Mutational analysis of a minibinder against a MoaD/ThiS family protein

The starting design was a 77-residue minibinder that laid four strands and their loops against a MoaD/ThiS family protein. All structures and effects described here were predicted, not measured, and real binding may differ.

Target sequence: MRVELFGMARALAGTATVEIRADGALTYAEFVRALADAIPSMVPGVIAPSRDALVEPNLVLLDGRRAPREGERFGDGDRPCVLFLASGG

Starting design: MSKVYILEAYEGNSFEQFFLSGGKPSSKPKEVEIYTSSDEDELLAAVPDDPEAQKAIKDILKANPDAKEFVLFVIEN

Here is the predicted structure of the unmutated complex.
């Protein structure tokens, strides 16, 4: 599964894209755990120490449009990305 | 309803984020469009109806000559 990275996630990963290991579609918590496995440096600045959620104001968007719904599974076709939307400067 | 416009300026993978106009982004936005460019005219074309955001883009690009990539977020809360 290819993931686009912006903001803090991009800075900590040292890359704008990452390939994570997925056996089909993932839930949000499974996706975050797979990110933590692929890029440990995202813990704890982007990924919570529990490895099942992002730390605010980091968020996941699908297809560059919306956050995942509760319990939704998503994969490569959904173009997942990680953003950093701070509340202004 | 106006949109929220945010610009990220990148030097490699290091970034600075600039709030352009439109209020605060939601933690759960309804829609986000993402434009990646190094060209001022391409960035300005993505905000055709917002003179405040257009002026901010021009000012930020002028103030950040070492940034080689920009990412514009167009957010609908």
């Amino acid at each position: 599964m290819r993931v686009e990275l912006f903001g803090m996630a991009r800075a900590l990963a040292g890359t704008a894209t990452v390939e994570i290991r997925a056996d089909g579609a993932l839930t949000y918590a499974e996706f975050v755990r797979a990110l933590a496995d692929a890029i440990p440096s995202m813990v704890p600045g982007v990924i919570a120490p529990s490895r099942d959620a992002l730390v605010e104001p980091n968020l996941v968007l699908l297809d560059g449009r919306r956050a995942p719904r509760e319990g939704e599974r998503f994969g490569d076709g959904d173009r997942p990305c990680v953003l950093f939307l701070a509340s202004g400067g | 309803m106006s949109k929220v416009y945010i610009l990220e300026a990148y030097e490699g993978n290091s970034f600075e984020q600039f709030f352009l106009s439109g209020g605060k982004p939601s933690s759960k936005p309804k829609e986000v469009e993402i434009y990646t460019s190094s060209d001022e005219d391409e960035l300005l074309a993505a905000v055709p109806d917002d003179p405040e955001a257009q002026k901010a883009i021009k000012d930020i690009l002028k103030a950040n000559p070492d940034a080689k990539e920009f990412v514009l977020f167009v957010i609908e809360n």

Binder Y10, N13, F15 and E69 gathered around the target segment from G7 to T15. Binder V32, I34, V71, F73 and I75 covered a hydrophobic patch formed by target F6, L61, L83 and L85, while binder Q17, F19 and K24 met the target's C-terminal tail. Each candidate was built on the working design, the best so far, and compared with it.

The first candidate, N13L/V71R, was predicted to bind much more weakly. Binder N13 had hydrogen-bonded to target R10 and the G14 backbone, whereas leucine only rested against G14. On the fourth strand, R71 still touched target F6 but brought a positive charge close to target R10. Lost hydrogen bonds and charge repulsion may both have contributed, and the starting design was retained.

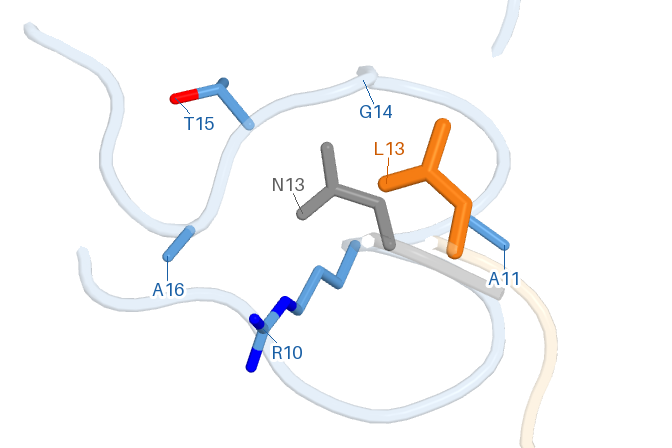
N13L near target R10, G14 and T15, with the old side chain in gray, the new one in orange and target residues in blue. The close-ups each come from a single predicted structure, whose polar contacts are dashed; the text counts only contacts that most of the models share.

For predicted binding, E31S/V32I was inconsequential. On the third strand, serine gave up the salt bridge from binder E31 to target R65. Isoleucine kept the contacts of V32 with target L61 and the R65 backbone, and also reached L83 and L85. The changes may have offset each other, or neither may have mattered much. The pair was not adopted.

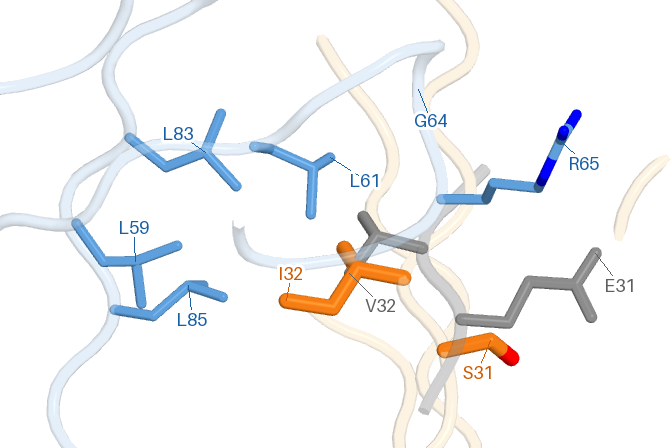
E31S/V32I beside target L61, R65, L83 and L85.

With F15W/F73K, computed binding came out stronger. On the second strand, tryptophan preserved the packing of F15 against target G7, M8 and F84, lost A11, and added a hydrogen bond to the G7 backbone. On the fourth, lysine gave up target F6 but still lay against L83 and hydrogen-bonded to the backbone of F84 and L85. Both side chains combine a nonpolar portion with a hydrogen-bond donor, which plausibly suited greasy surfaces bordered by exposed backbone. Both entered the working design.

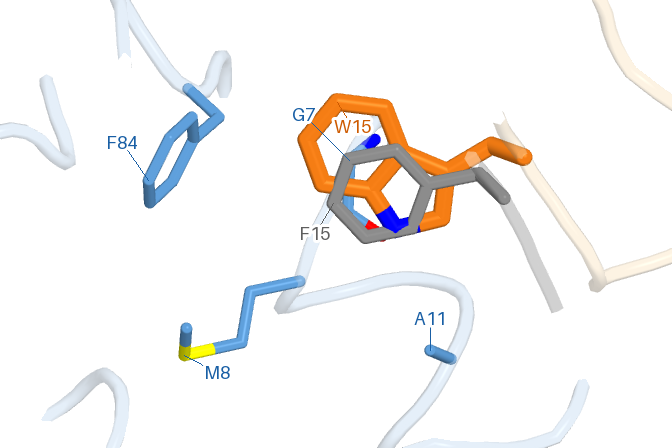
F15W among target G7, M8, A11 and F84.

Y10D/W15Y sharply weakened predicted affinity. On the first strand, aspartate formed a salt bridge with target R10, but sacrificed the tyrosine's packing on F6 and R10 and its hydrogen bond to the G7 backbone. The smaller ring at binder position 15 lost target F84, and hydrogen bonds from binder G12 and N13 also disappeared. One charge pair apparently could not replace this aromatic coverage, so the mutations were discarded.

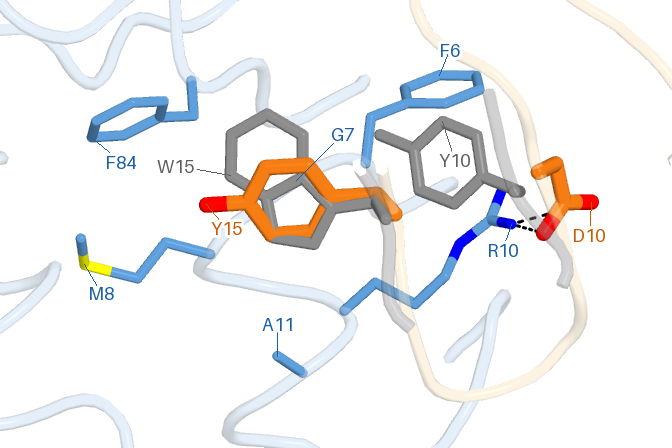
Y10D/W15Y with target F6, G7, M8, R10 and F84.

The E33D/I34F variant was strongly impaired in the model and was set aside. On the third strand, the shorter aspartate largely withdrew from target R65. In the working design, binder I34 contacted target F6, L61, G64 and L83, with a backbone hydrogen bond to G64. Phenylalanine kept most of this but exchanged L83 for C81. The ring may have fitted poorly, although these modest changes did not fully explain the decline.

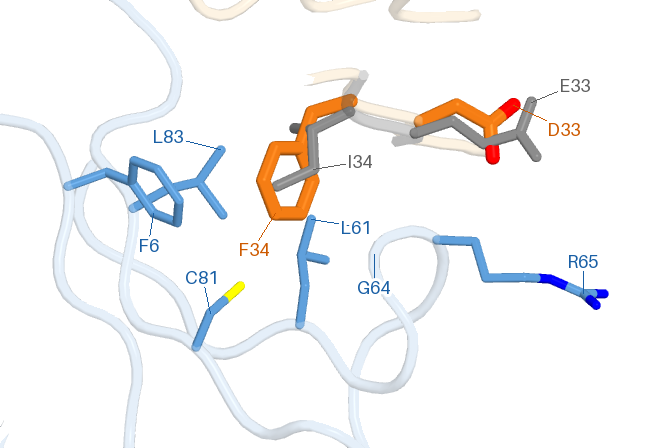
E33D/I34F facing target F6, L61, G64, R65, C81 and L83.

I34L/E69G was predicted to be very harmful to binding. Leucine retained the hydrophobic partners of I34 but lost target G64, including the backbone hydrogen bond. Glycine removed the salt bridge between binder E69 and target R10. Both replacements also favor a strand conformation less than the residues they replaced, which may have added to the cost. Neither was kept.

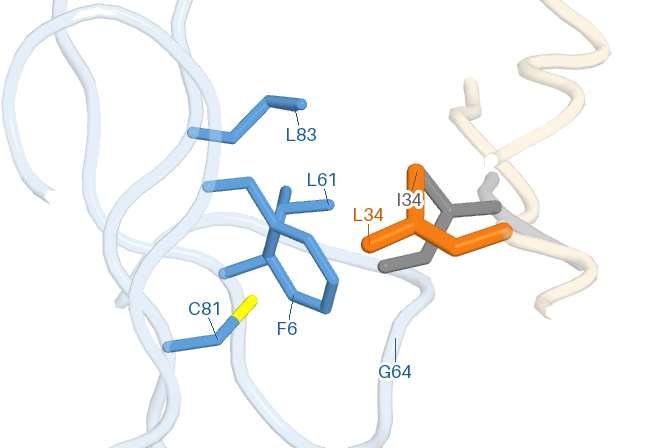
I34L against target F6, L61, G64 and L83.

With K24R/S26Y, the model gave stronger binding. In this binder loop, K24 had only grazed target G88, whereas arginine, with its several donor groups, hydrogen-bonded to the S87 backbone. Tyrosine remained as peripheral to target L85 as serine had been. Binder Q17 also gained a bond to the S87 backbone, and P25 settled against target L85. A firmer hold on the tail was a plausible explanation, and both mutations were carried forward.

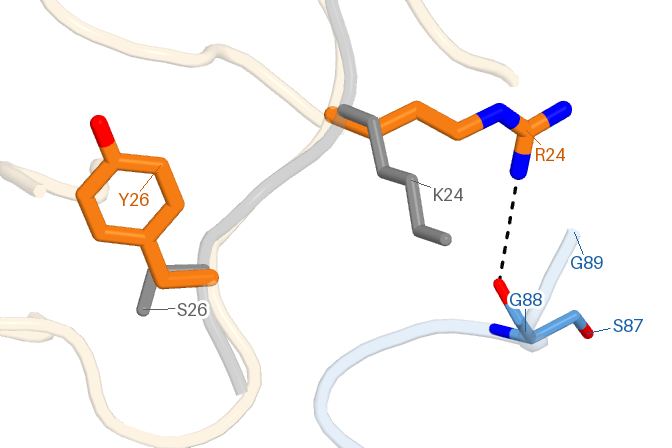
K24R/S26Y near target S87, G88 and G89.

N13D/Q17D greatly reduced expected affinity, and the complex could not be modelled with confidence. Binder N13 had contacted target R10 and G14, and Q17 had contacted A86 and S87, each donating or accepting a hydrogen bond at the target backbone. Aspartate adds a negative charge and lacks the amide donor, but without a reliable structure the cause remained uncertain. The working design was unchanged.

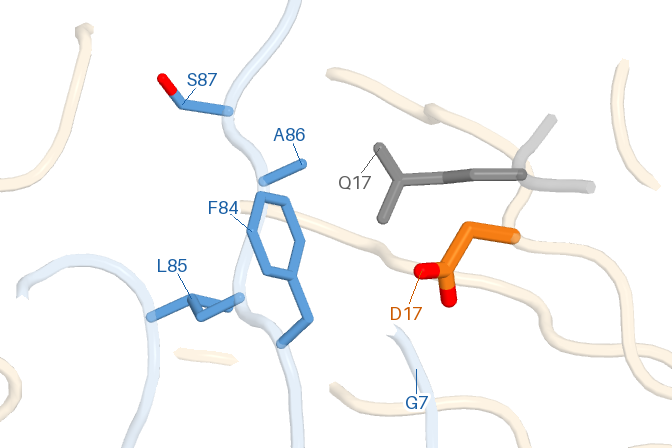
Q17D near target F84, L85, A86 and S87.

The K73F/I75V variant was predicted to be severely impaired. Restoring phenylalanine recovered contact with target F6 but removed the lysine's hydrogen bonds to the F84 and L85 backbone. The shorter valine scarcely reached target L85, and binder N13 lost its hold on target R10 and G14. Extra aromatic packing seemed a poor exchange for these losses, and the pair was rejected.

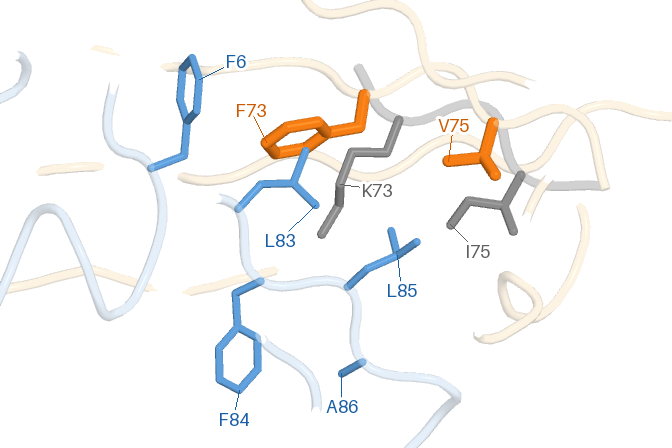
K73F/I75V along target F6, L83, F84 and L85.

For modelled binding, S27R/I75M was highly detrimental. Binder S27 had sat at the edge of the interface, and arginine found no stable partner there. Methionine packed against target L85, as isoleucine had. Binder Q17 lost its bond to target S87 and P25 its contact with L85, but the mutated residues' own contacts offered little explanation. Neither mutation was retained.

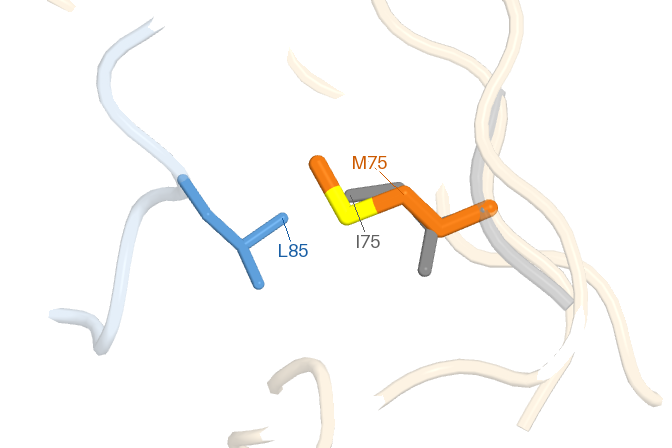
I75M next to target L85.

With Q17D/E33K, predicted binding came out stronger. Glutamine had touched target A86 and bonded to the S87 backbone. Aspartate engaged both the backbone and side chain of S87, consistent with a carboxylate accepting hydrogen bonds from an amide and a hydroxyl. Lysine lay against target R65 as glutamate had, despite the reversed charge. Both joined the working design. Q17D was therefore not harmful in every setting, which cast suspicion on N13D in the earlier pair, although E33K might have compensated here.

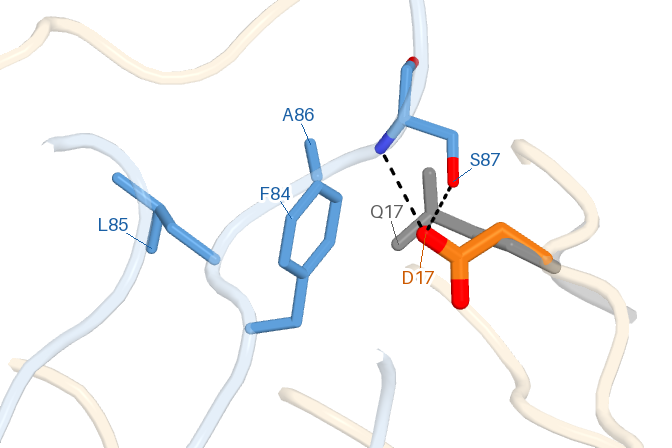
Q17D alongside target L85, A86 and S87.

P29L/I34W lowered computed affinity drastically and yielded no dependable binding geometry. Binder P29 had rested on target L85, and I34 had fitted among F6, L61, G64 and L83. Tryptophan may have been too bulky, or losing proline may have loosened the loop, but neither idea could be checked. The candidate was dropped.

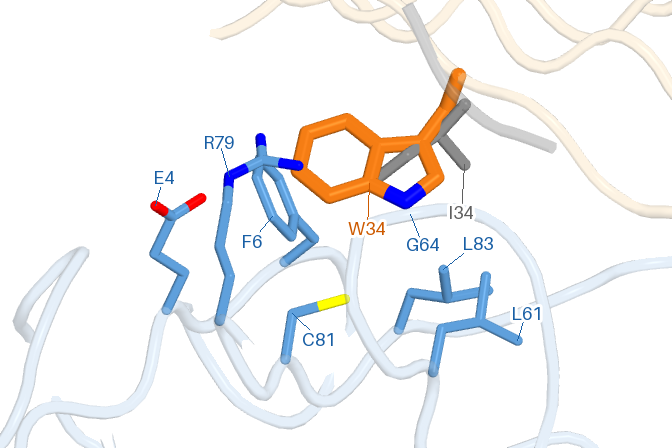
I34W near target F6, L61, G64 and L83.

The Y26K/E69D variant was markedly impaired in the prediction. Binder position 26 stayed marginal to target L85, the shorter aspartate preserved the salt bridge to target R10, and the only contact lost was between binder N13 and target T15. The contacts did not account for so large a decline. Y26 and E69 stayed in place.

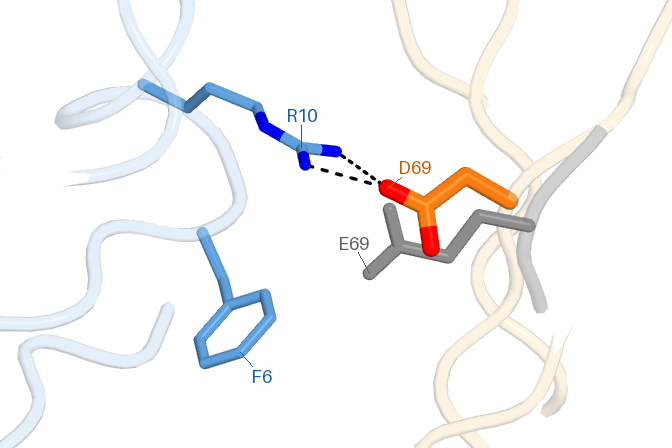
E69D beside target F6 and R10.

N13L/D17T was harmful to predicted binding. Leucine packed on target R10, G14 and T15 but could not reproduce the asparagine's hydrogen bonds. Threonine lost the hold of D17 on target S87, and binder W15 lost target M8 and F84. As in the first candidate, packing alone appeared insufficient at position 13, although the second mutation again confounded the comparison. The pair was not adopted.

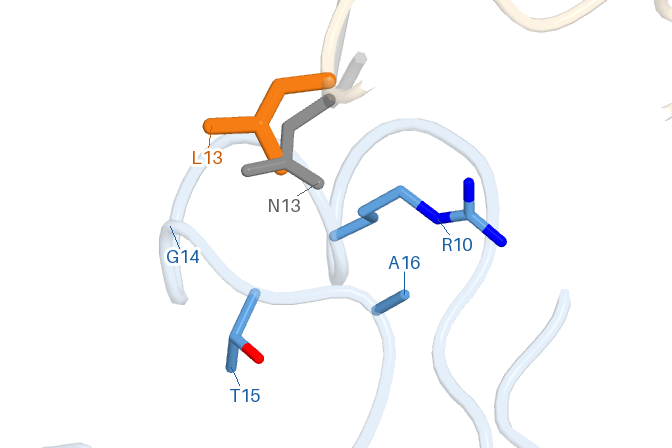
N13L against target R10, G14 and T15.

With V32I/K73F, expected binding came out far weaker. Isoleucine added contact with target L85 and a backbone hydrogen bond to R65. Phenylalanine kept target L83 but lost the bonds to the F84 and L85 backbone, and binder D17 lost its bonds to S87. Because V32I had earlier been part of a neutral pair, K73F was the likelier cause. Both were discarded.

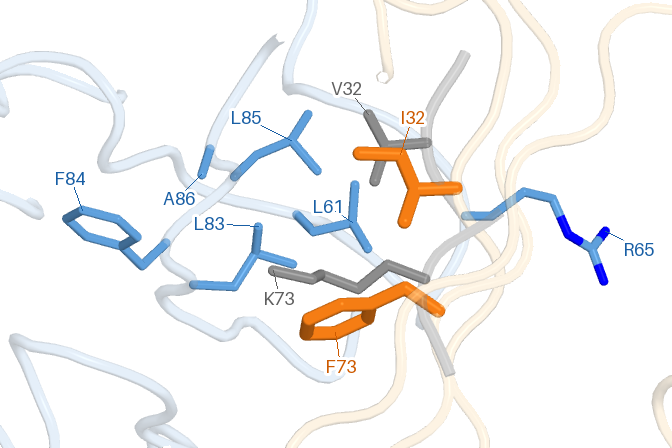
V32I/K73F with target L61, R65, L83, F84 and L85.

W15F/K73L substantially weakened predicted affinity and was also discarded. Phenylalanine touched the same target residues as tryptophan, namely G7, M8 and F84. Leucine made little contact with target L83, F84 or L85, and binder D17 again lost its bonds to S87. Every candidate that replaced K73 fared much worse, suggesting that its backbone hydrogen bonds mattered, although it was never changed alone.

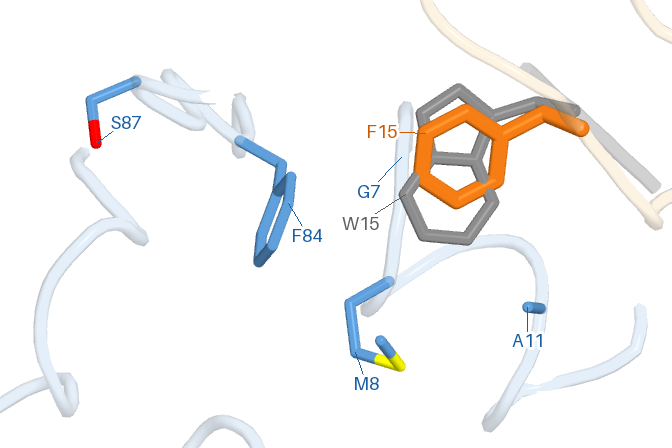
W15F among target G7, M8 and F84.

The best design overall carried F15W/Q17D/K24R/S26Y/E33K/F73K. It was predicted to bind far better than the starting design, with a confidently modelled interface.

Final design: MSKVYILEAYEGNSWEDFFLSGGRPYSKPKEVKIYTSSDEDELLAAVPDDPEAQKAIKDILKANPDAKEFVLKVIEN

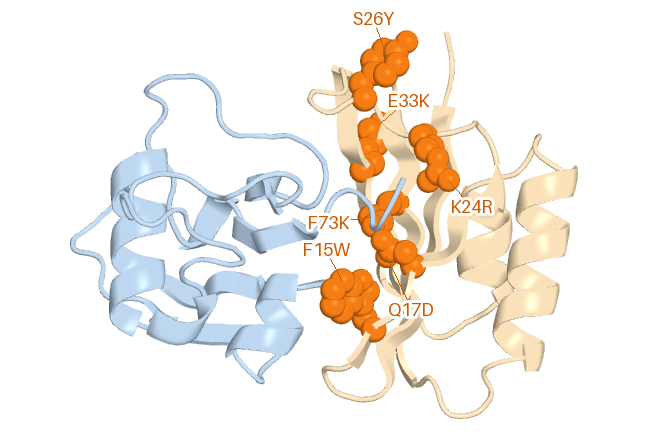
The final complex, with the target in pale blue, the binder in pale orange and the side chains that differ from the start as orange spheres.

Since all mutations were made in pairs, individual preferences remained inferences. Around target F6 to T15, the predictions favored large aromatics at binder positions 10 and 15, a hydrogen-bonding asparagine at 13, and glutamate at 69 opposite target R10. Over the hydrophobic patch, they favored branched aliphatic residues, namely V32, I34, V71 and I75, supported by P25 and P29. Along target F84 to S87, they favored polar partners, particularly K73 for the exposed backbone and D17 for S87. R24/Y26 was also favored, though neither residue held a steady contact in the final model, and a salt bridge to target R65 appeared dispensable.

The predictions argued against hydrophobic replacements for binder N13 or K73, smaller residues at 10 and 15, aromatic bulk or leucine at 34, and a positive charge at 71 near target R10.